The target was a Mov34/MPN/PAD-1 family protein from Sneathiella.

Target sequence: MIKLVLQDRDLAALADHAAACWPEEACALLVGQEGPGGERRVLRVEVSRNIAEDRTRFFEIDPGLRIRLERELRGQEHCIIGVWHSHPGGPAAPSDADARMVIERQFIWLISAVQDGKVVETNAFSPSPTYGFDPTTLTIITGD

Starting minibinder sequence: RSELEELKDEMRFFIRIYKRISSGRYRFIKNENFIEAIVEYLYEEYPGFSKEEIKKLFLELKK

This is the structural model for those sequences.
Amino acid sequence: MIKLVLQDRDLAALADHAAACWPEEACALLVGQEGPGGERRVLRVEVSRNIAEDRTRFFEIDPGLRIRLERELRGQEHCIIGVWHSHPGGPAAPSDADARMVIERQFIWLISAVQDGKVVETNAFSPSPTYGFDPTTLTIITGD
Amino acid sequence: RSELEELKDEMRFFIRIYKRISSGRYRFIKNENFIEAIVEYLYEEYPGFSKEEIKKLFLELKK
Repeated sequence: MIKLVLQDRDLAALADHAAACWPEEACALLVGQEGPGGERRVLRVEVSRNIAEDRTRFFEIDPGLRIRLERELRGQEHCIIGVWHSHPGGPAAPSDADARMVIERQFIWLISAVQDGKVVETNAFSPSPTYGFDPTTLTIITGD
Repeated sequence: RSELEELKDEMRFFIRIYKRISSGRYRFIKNENFIEAIVEYLYEEYPGFSKEEIKKLFLELKK
């Protein structure tokens, strides 16, 4: 089973971004590395503007951020390992729209439920080998 | 060694990224946004070429 490790400070930064975007979907890219046994460790989060036309129902990562990160990470041991987005008023689980957006099957999806501008639950998912998503273990650590 | 050859090398890197992102059967992601972002990034790095010239060359190399 794939595991995702995230520092509590990064989760807090995502929560702040979700609050700032409420009632629209917030999004971010996760930068990190793959560890032994398929464990993925997030080393930093990169919050993004949501450039979707209907930001209350969809998210789209700022392509400028994506391009700059790909160039920065070229040839490095670290890479983009996943994507985060918020569901304002919805569950911390992938929607049908999320399943249709899966292109990079190695990406882990981190999803936060937001109620009244506050993150109330966050869960991780991996694209299924066939279609949809499988739950992924999320471990929050205290970083220094 | 020429600026044009350096630009083409950067384009080949971004073409691999673009093809990875655009190859899925689910077509709800706007590929034009990625092309425009690549063109904008390359224009900032190589302002001696116009955005139109950069986009044309990118699309030709992408084939």

All structures and binding effects described here were computed predictions, and none was measured.

The first mutant was F14Y+Y26V+K30R+A37S. In the starting binder, Phe14 lay against target Ile67 and Arg71, Tyr26 against Arg100 and Tyr131, and Ala37 against Pro63, while Lys30 paired with target Glu53. The mutant was predicted to be a far weaker binder and was discarded. Tyr14 added a hydrogen bond to target Arg71, but binder Glu10 lost its salt bridge to that residue and Ser37 left Pro63. These losses may have outweighed the new polar contacts.

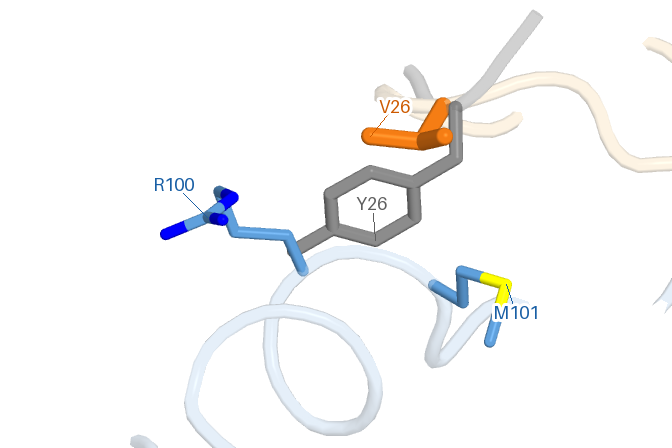
Y26V near target Arg100 and Met101, with the old binder laid onto the new pose (old side chain gray, new orange, target residues blue). Each close-up shows one of several predicted models, with close polar atoms joined by dashes; the text follows the consensus of the predictions, so the two can differ.

I29G removed a loop side chain that rested on target Ile103. In silico it looked like an upgrade, and it became the working design. Gly29 only grazed target Glu60, and binder Tyr26 eased off Arg100. With no packing gained, the benefit may have come from glycine's backbone freedom.

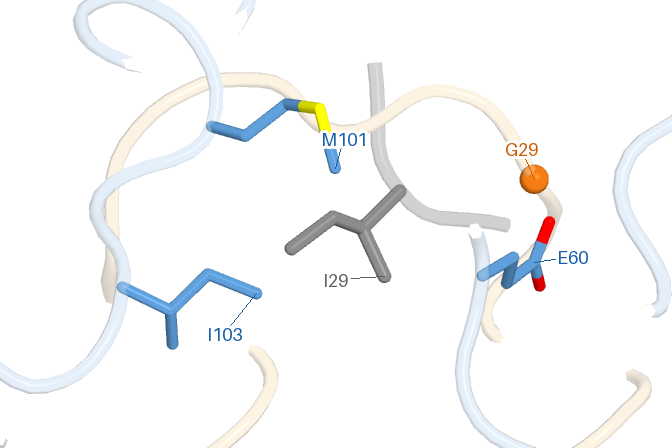
I29G with target Glu60, Met101 and Ile103.

K30F replaced a lysine in helix 2 that brushed target Glu60. It neither helped nor hurt predicted binding and was not kept. Phe30 found no lasting partner, suggesting that this position contributed little.

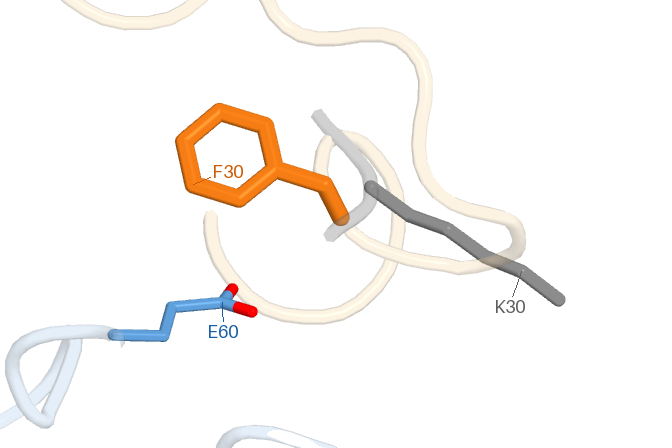
K30F beside target Glu60.

R20K+Y26W+F34M+Y41E altered Arg20, which paired with target Glu70 and Glu104, and Tyr26, which skimmed Arg100. Binder Phe34 had covered target Pro63 and Arg66, and Tyr41 had covered Ile67, Arg68 and Arg71. The computed verdict was reduced binding, and the working design stood. Glu41 formed a salt bridge with target Arg71, but Lys20 held only Glu70. Lysine may have spanned the two carboxylates less well than arginine's broad guanidinium group.

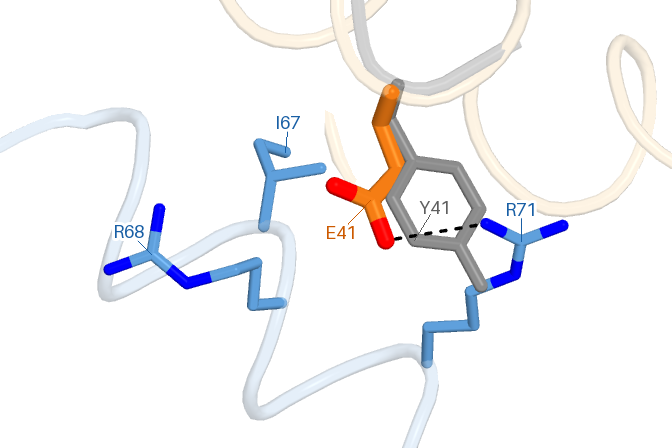
Y41E with target Ile67, Arg68 and Arg71.

Y26H+N33R+F34I+I35L again changed Tyr26, near target Arg100, and Phe34, on Pro63 and Arg66. Binder Asn33 had lightly touched target Ile51, Glu60 and Pro63, while Ile35 had no regular partner. The mutant was modelled as the stronger binder and was carried forward. Arg33 formed a salt bridge with target Glu60, Ile34 just reached Pro63, and His26 and Leu35 made no stable contact. The new charge pair was a plausible cause, though it was not tested alone.

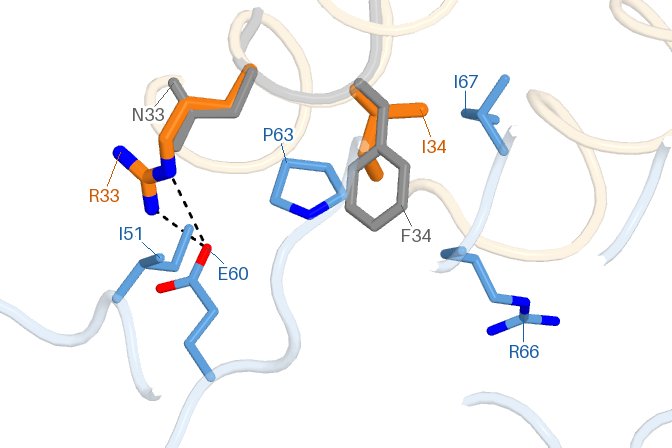
N33R and F34I with target Ile51, Glu60, Pro63, Arg66 and Ile67.

G24A added a methyl group at a loop position with no persistent target contact. It looked like a downgrade in the model and was dropped. Ala24 made only glancing contact with target Val102, Ile103 and Glu104. The loop may have needed a conformation more accessible to glycine.

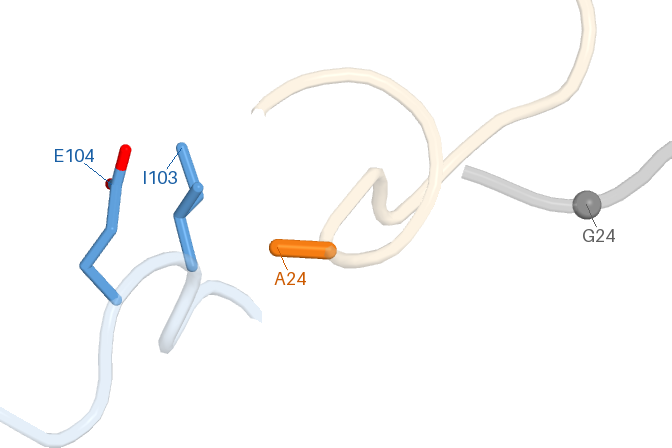
G24A near target Ile103 and Glu104, with the old binder laid onto the new pose.

R20W+K30D+I34F+Y41V replaced Arg20, the partner of target Glu70 and Glu104, and Tyr41, which lay across Ile67, Arg68 and Arg71. Binder Lys30 had grazed target Glu60 and Ile103, and Ile34 had grazed Pro63. The combination greatly hurt predicted binding and was set aside. Trp20 leaned on target Glu104 without either salt bridge, and Asp30 brought a negative charge near Glu60. Poorer charge matching probably outweighed the packing restored by Phe34.

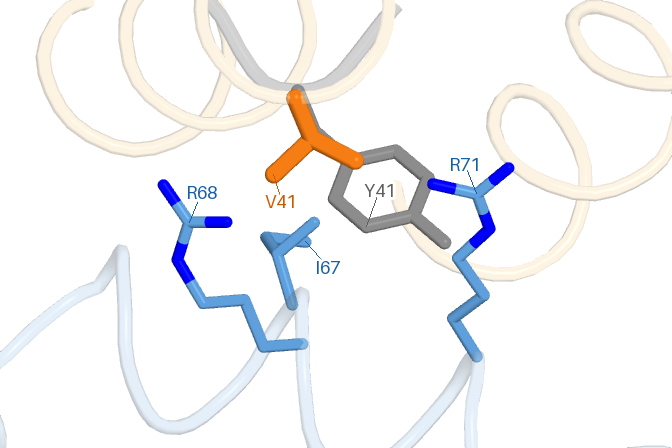
Y41V with target Ile67, Arg68 and Arg71.

F13L+F14V+I17V+R27K mainly affected helix 1, where Phe13 contacted target Glu70, Arg71 and Arg74, Phe14 contacted Ile67 and Arg71, and Ile17 contacted Glu70. Binder Arg27 had brushed target Ile103. The prediction was sharply reduced binding, so the working design remained. The binder shifted, leaving Leu13 on target Arg71 alone and both valines on Ile67. The smaller side chains probably could not fill the surface that the aromatic rings had covered.

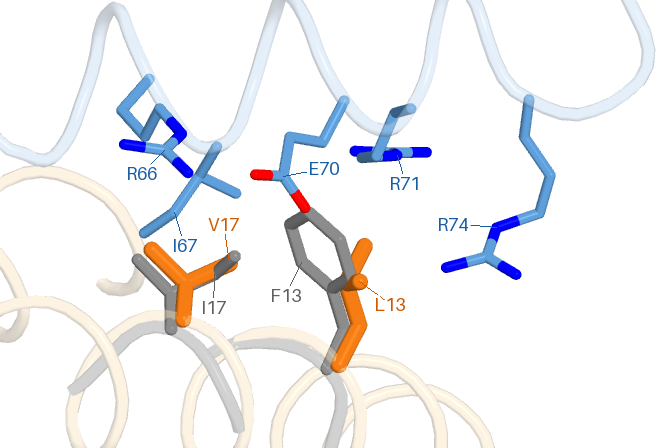
F13L and I17V near target Ile67, Glu70, Arg71 and Arg74, with the old binder laid onto the new pose.

S22N changed a helix 1 serine that had no consistent target partner. Computed binding decreased, and the serine was retained. Asn22 had no partner either, so contacts did not explain the result.

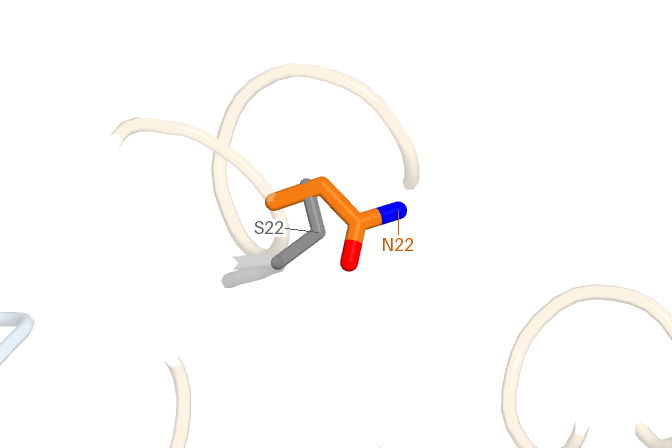
S22N, with no target residue close enough to be drawn.

F14Y+I21Y+K30E+I38V changed Phe14 on target Ile67 and Arg71, Ile21 on Arg66, Ile38 on Ile67, and Lys30 at the edge of Glu60 and Ile103. The mutant was predicted to bind far more weakly and was rejected. It could not be placed reliably on the target, so no particular contact could be blamed.

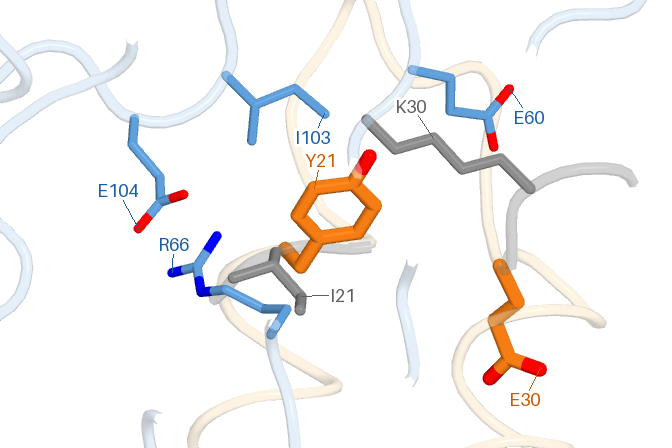
I21Y and K30E near target Glu60, Arg66, Ile103 and Glu104, with the mutant laid onto the earlier design's pose.

I17V+I21F+R27P+Y41F involved Ile17 on target Glu70, Ile21 on Arg66, Arg27 close to Ile103, and Tyr41 on Ile67, Arg68 and Arg71. It appeared to be a downgrade in silico and was not adopted. Val17, Phe21 and Phe41 kept the same partners, while Pro27 had none. Packing even increased elsewhere, leaving the decline unexplained.

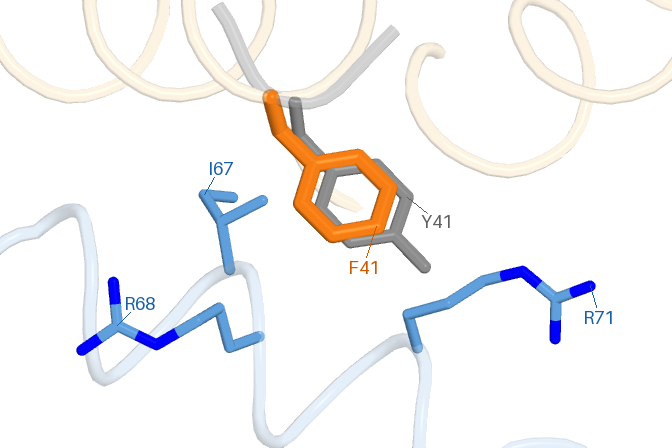
Y41F with target Ile67, Arg68 and Arg71.

F13N+R20L+A37S+Y41A removed the rings of Phe13 and Tyr41 from around target Arg71. It also replaced Arg20, paired with target Glu70 and Glu104, and Ala37, seated on Pro63 and Ile67. Modelled binding suffered badly, and the mutant was discarded. In a shifted pose, Asn13 retained only target Arg74, Ala41 made just a backbone hydrogen bond to Arg71, and Leu20 lay uncharged against Ile103 and Glu104. Binder Arg33 also lost its salt bridge. The combined loss of aromatic surface and charge pairs was the likely cause.

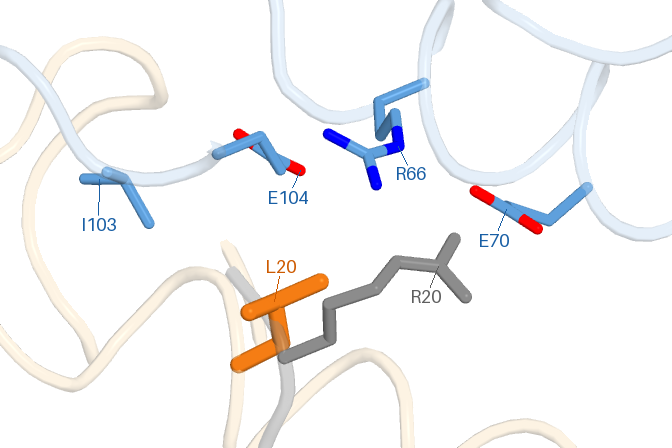
R20L with target Arg66, Glu70, Ile103 and Glu104.

I17V+R27P+K30F+Y46F changed Ile17 on target Glu70, Arg27 near Ile103, Lys30 near Glu60 and Ile103, and Tyr46, which had no stable contact. The computed verdict was improved binding, and this became the working design. Val17 stayed on target Glu70, Pro27 settled against Met101, and Ile34 closed onto Pro63, while the new phenylalanines made little or no contact. Proline may have helped organize the loop, but I17V+R27P had also appeared in a mutant predicted to be weaker, so the accompanying mutations evidently mattered.

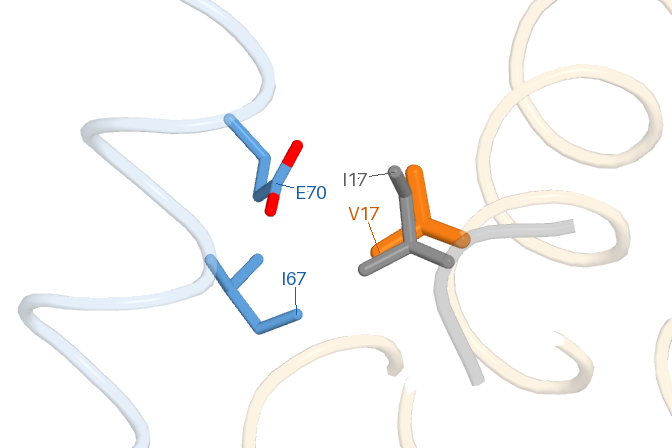
I17V with target Ile67 and Glu70.

I21F+R25G+H26A+Y41F altered Ile21 on target Arg66 and Tyr41 on Ile67, Arg68 and Arg71. Binder Arg25 had rested on target Val102, with a hydrogen bond between their backbones, and His26 had grazed it. Predicted binding decreased, and the mutations were dropped. Phe21 extended to target Ile103 and Glu104 and Phe41 kept the tyrosine's partners, but Gly25 lost the hold on Val102. That loss may have contributed, as may I21F+Y41F, which had accompanied a decline before.

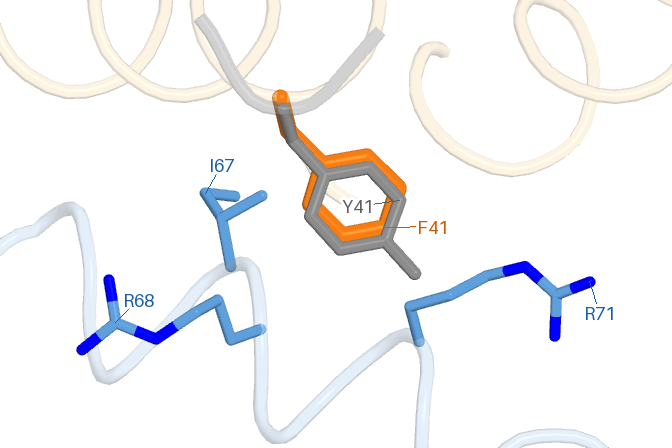
Y41F beside target Ile67, Arg68 and Arg71.

I21L exchanged the isoleucine on target Arg66 for its isomer. The mutant was predicted to bind neither more nor less strongly and was not kept. Leu21 made the same contact, suggesting that either aliphatic shape fitted.

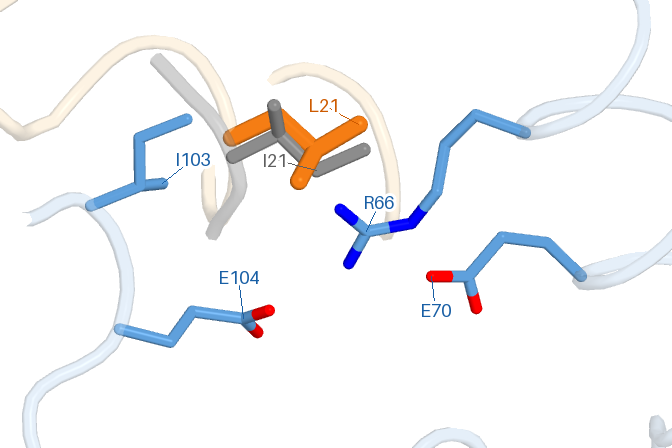
I21L with target Arg66, Glu70, Ile103 and Glu104.

E45Q neutralized a helix 2 glutamate with no lasting target contact. The model showed essentially no difference, and Glu45 stayed. Gln45 was equally unengaged, so this charge probably mattered little.

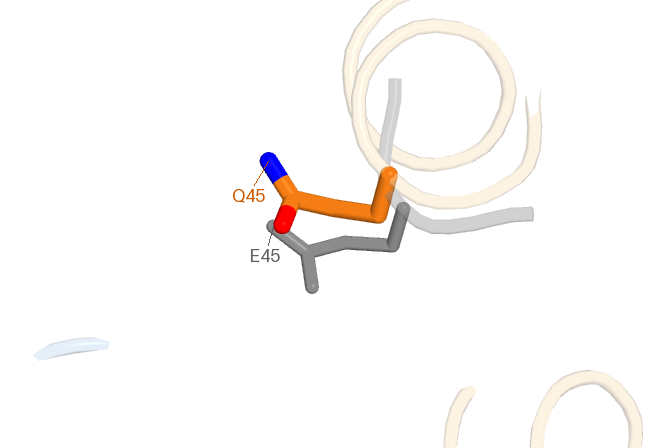
E45Q, with no target residue near enough to be shown.

F14E+I21Y+R25I+I38V replaced Phe14 on target Ile67 and Arg71, Ile21 on Arg66, Arg25 on Val102, and Ile38 on Ile67. It severely hurt predicted binding and was rejected. Tyr21 gained a hydrogen bond to target Glu70, but Glu14 and Ile25 scarcely reached the target, and binder Tyr41 came away from Ile67 and Arg68. Loss of nonpolar cover over target Ile67 probably contributed.

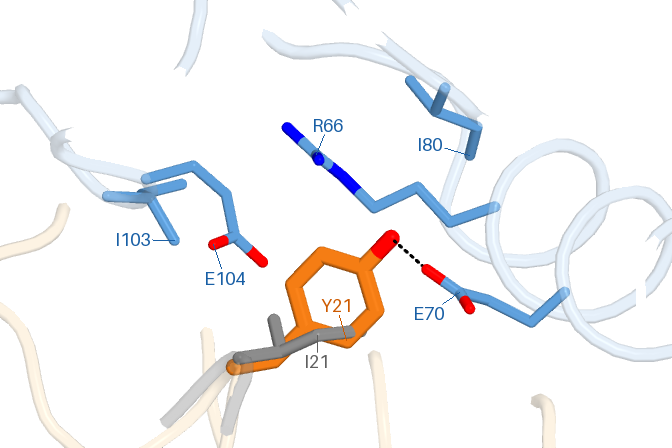
I21Y with target Arg66, Glu70, Ile80, Ile103 and Glu104.

I34L changed the isoleucine resting on target Pro63. The computed verdict was about unchanged binding, and Ile34 was retained. Leu34 moved to target Ile67 while binder Ala37 lost its contact there, apparently an even exchange.

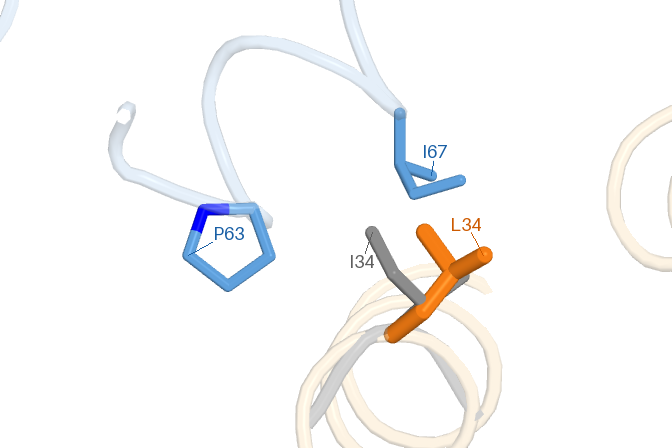
I34L with target Pro63 and Ile67.

The best design overall carried I17V+Y26H+R27P+I29G+K30F+N33R+F34I+I35L+Y46F. It had a confidently modelled interface and was predicted to bind far better than the starting design.

Final sequence: RSELEELKDEMRFFIRVYKRISSGRHPFGFNERILEAIVEYLYEEFPGFSKEEIKKLFLELKK

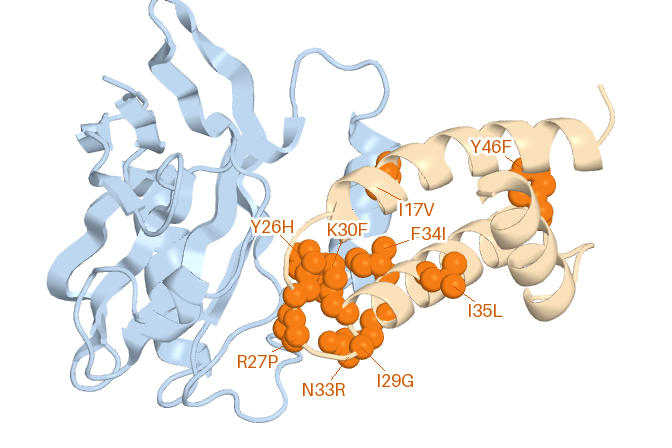
The final complex, with the target pale blue, the binder pale orange and side chains that differ from the start as orange spheres.

The predictions favored aromatic binder residues, Phe13, Phe14 and Tyr41, over the target surface running from Ile67 to Arg74, supported by nonpolar side chains at positions 17, 34, 37 and 38. Around this core they favored complementary charges: binder Glu10 with target Arg71 and Arg74, Arg20 with Glu70 and Glu104, and Arg33 with Glu60. Isoleucine or leucine suited binder position 21, against target Arg66. The preferred loop had glycines at 24 and 29, Arg25 along target Val102, and Pro27 on Met101.

The models argued against G24A and S22N, each tested alone. They also disfavored mutants that replaced binder Phe13, Phe14, Arg20 or Tyr41, placed an aromatic ring at 21 or an acid at 30, or carried A37S or I38V, although these mutations occurred only in combinations and their individual costs remained uncertain.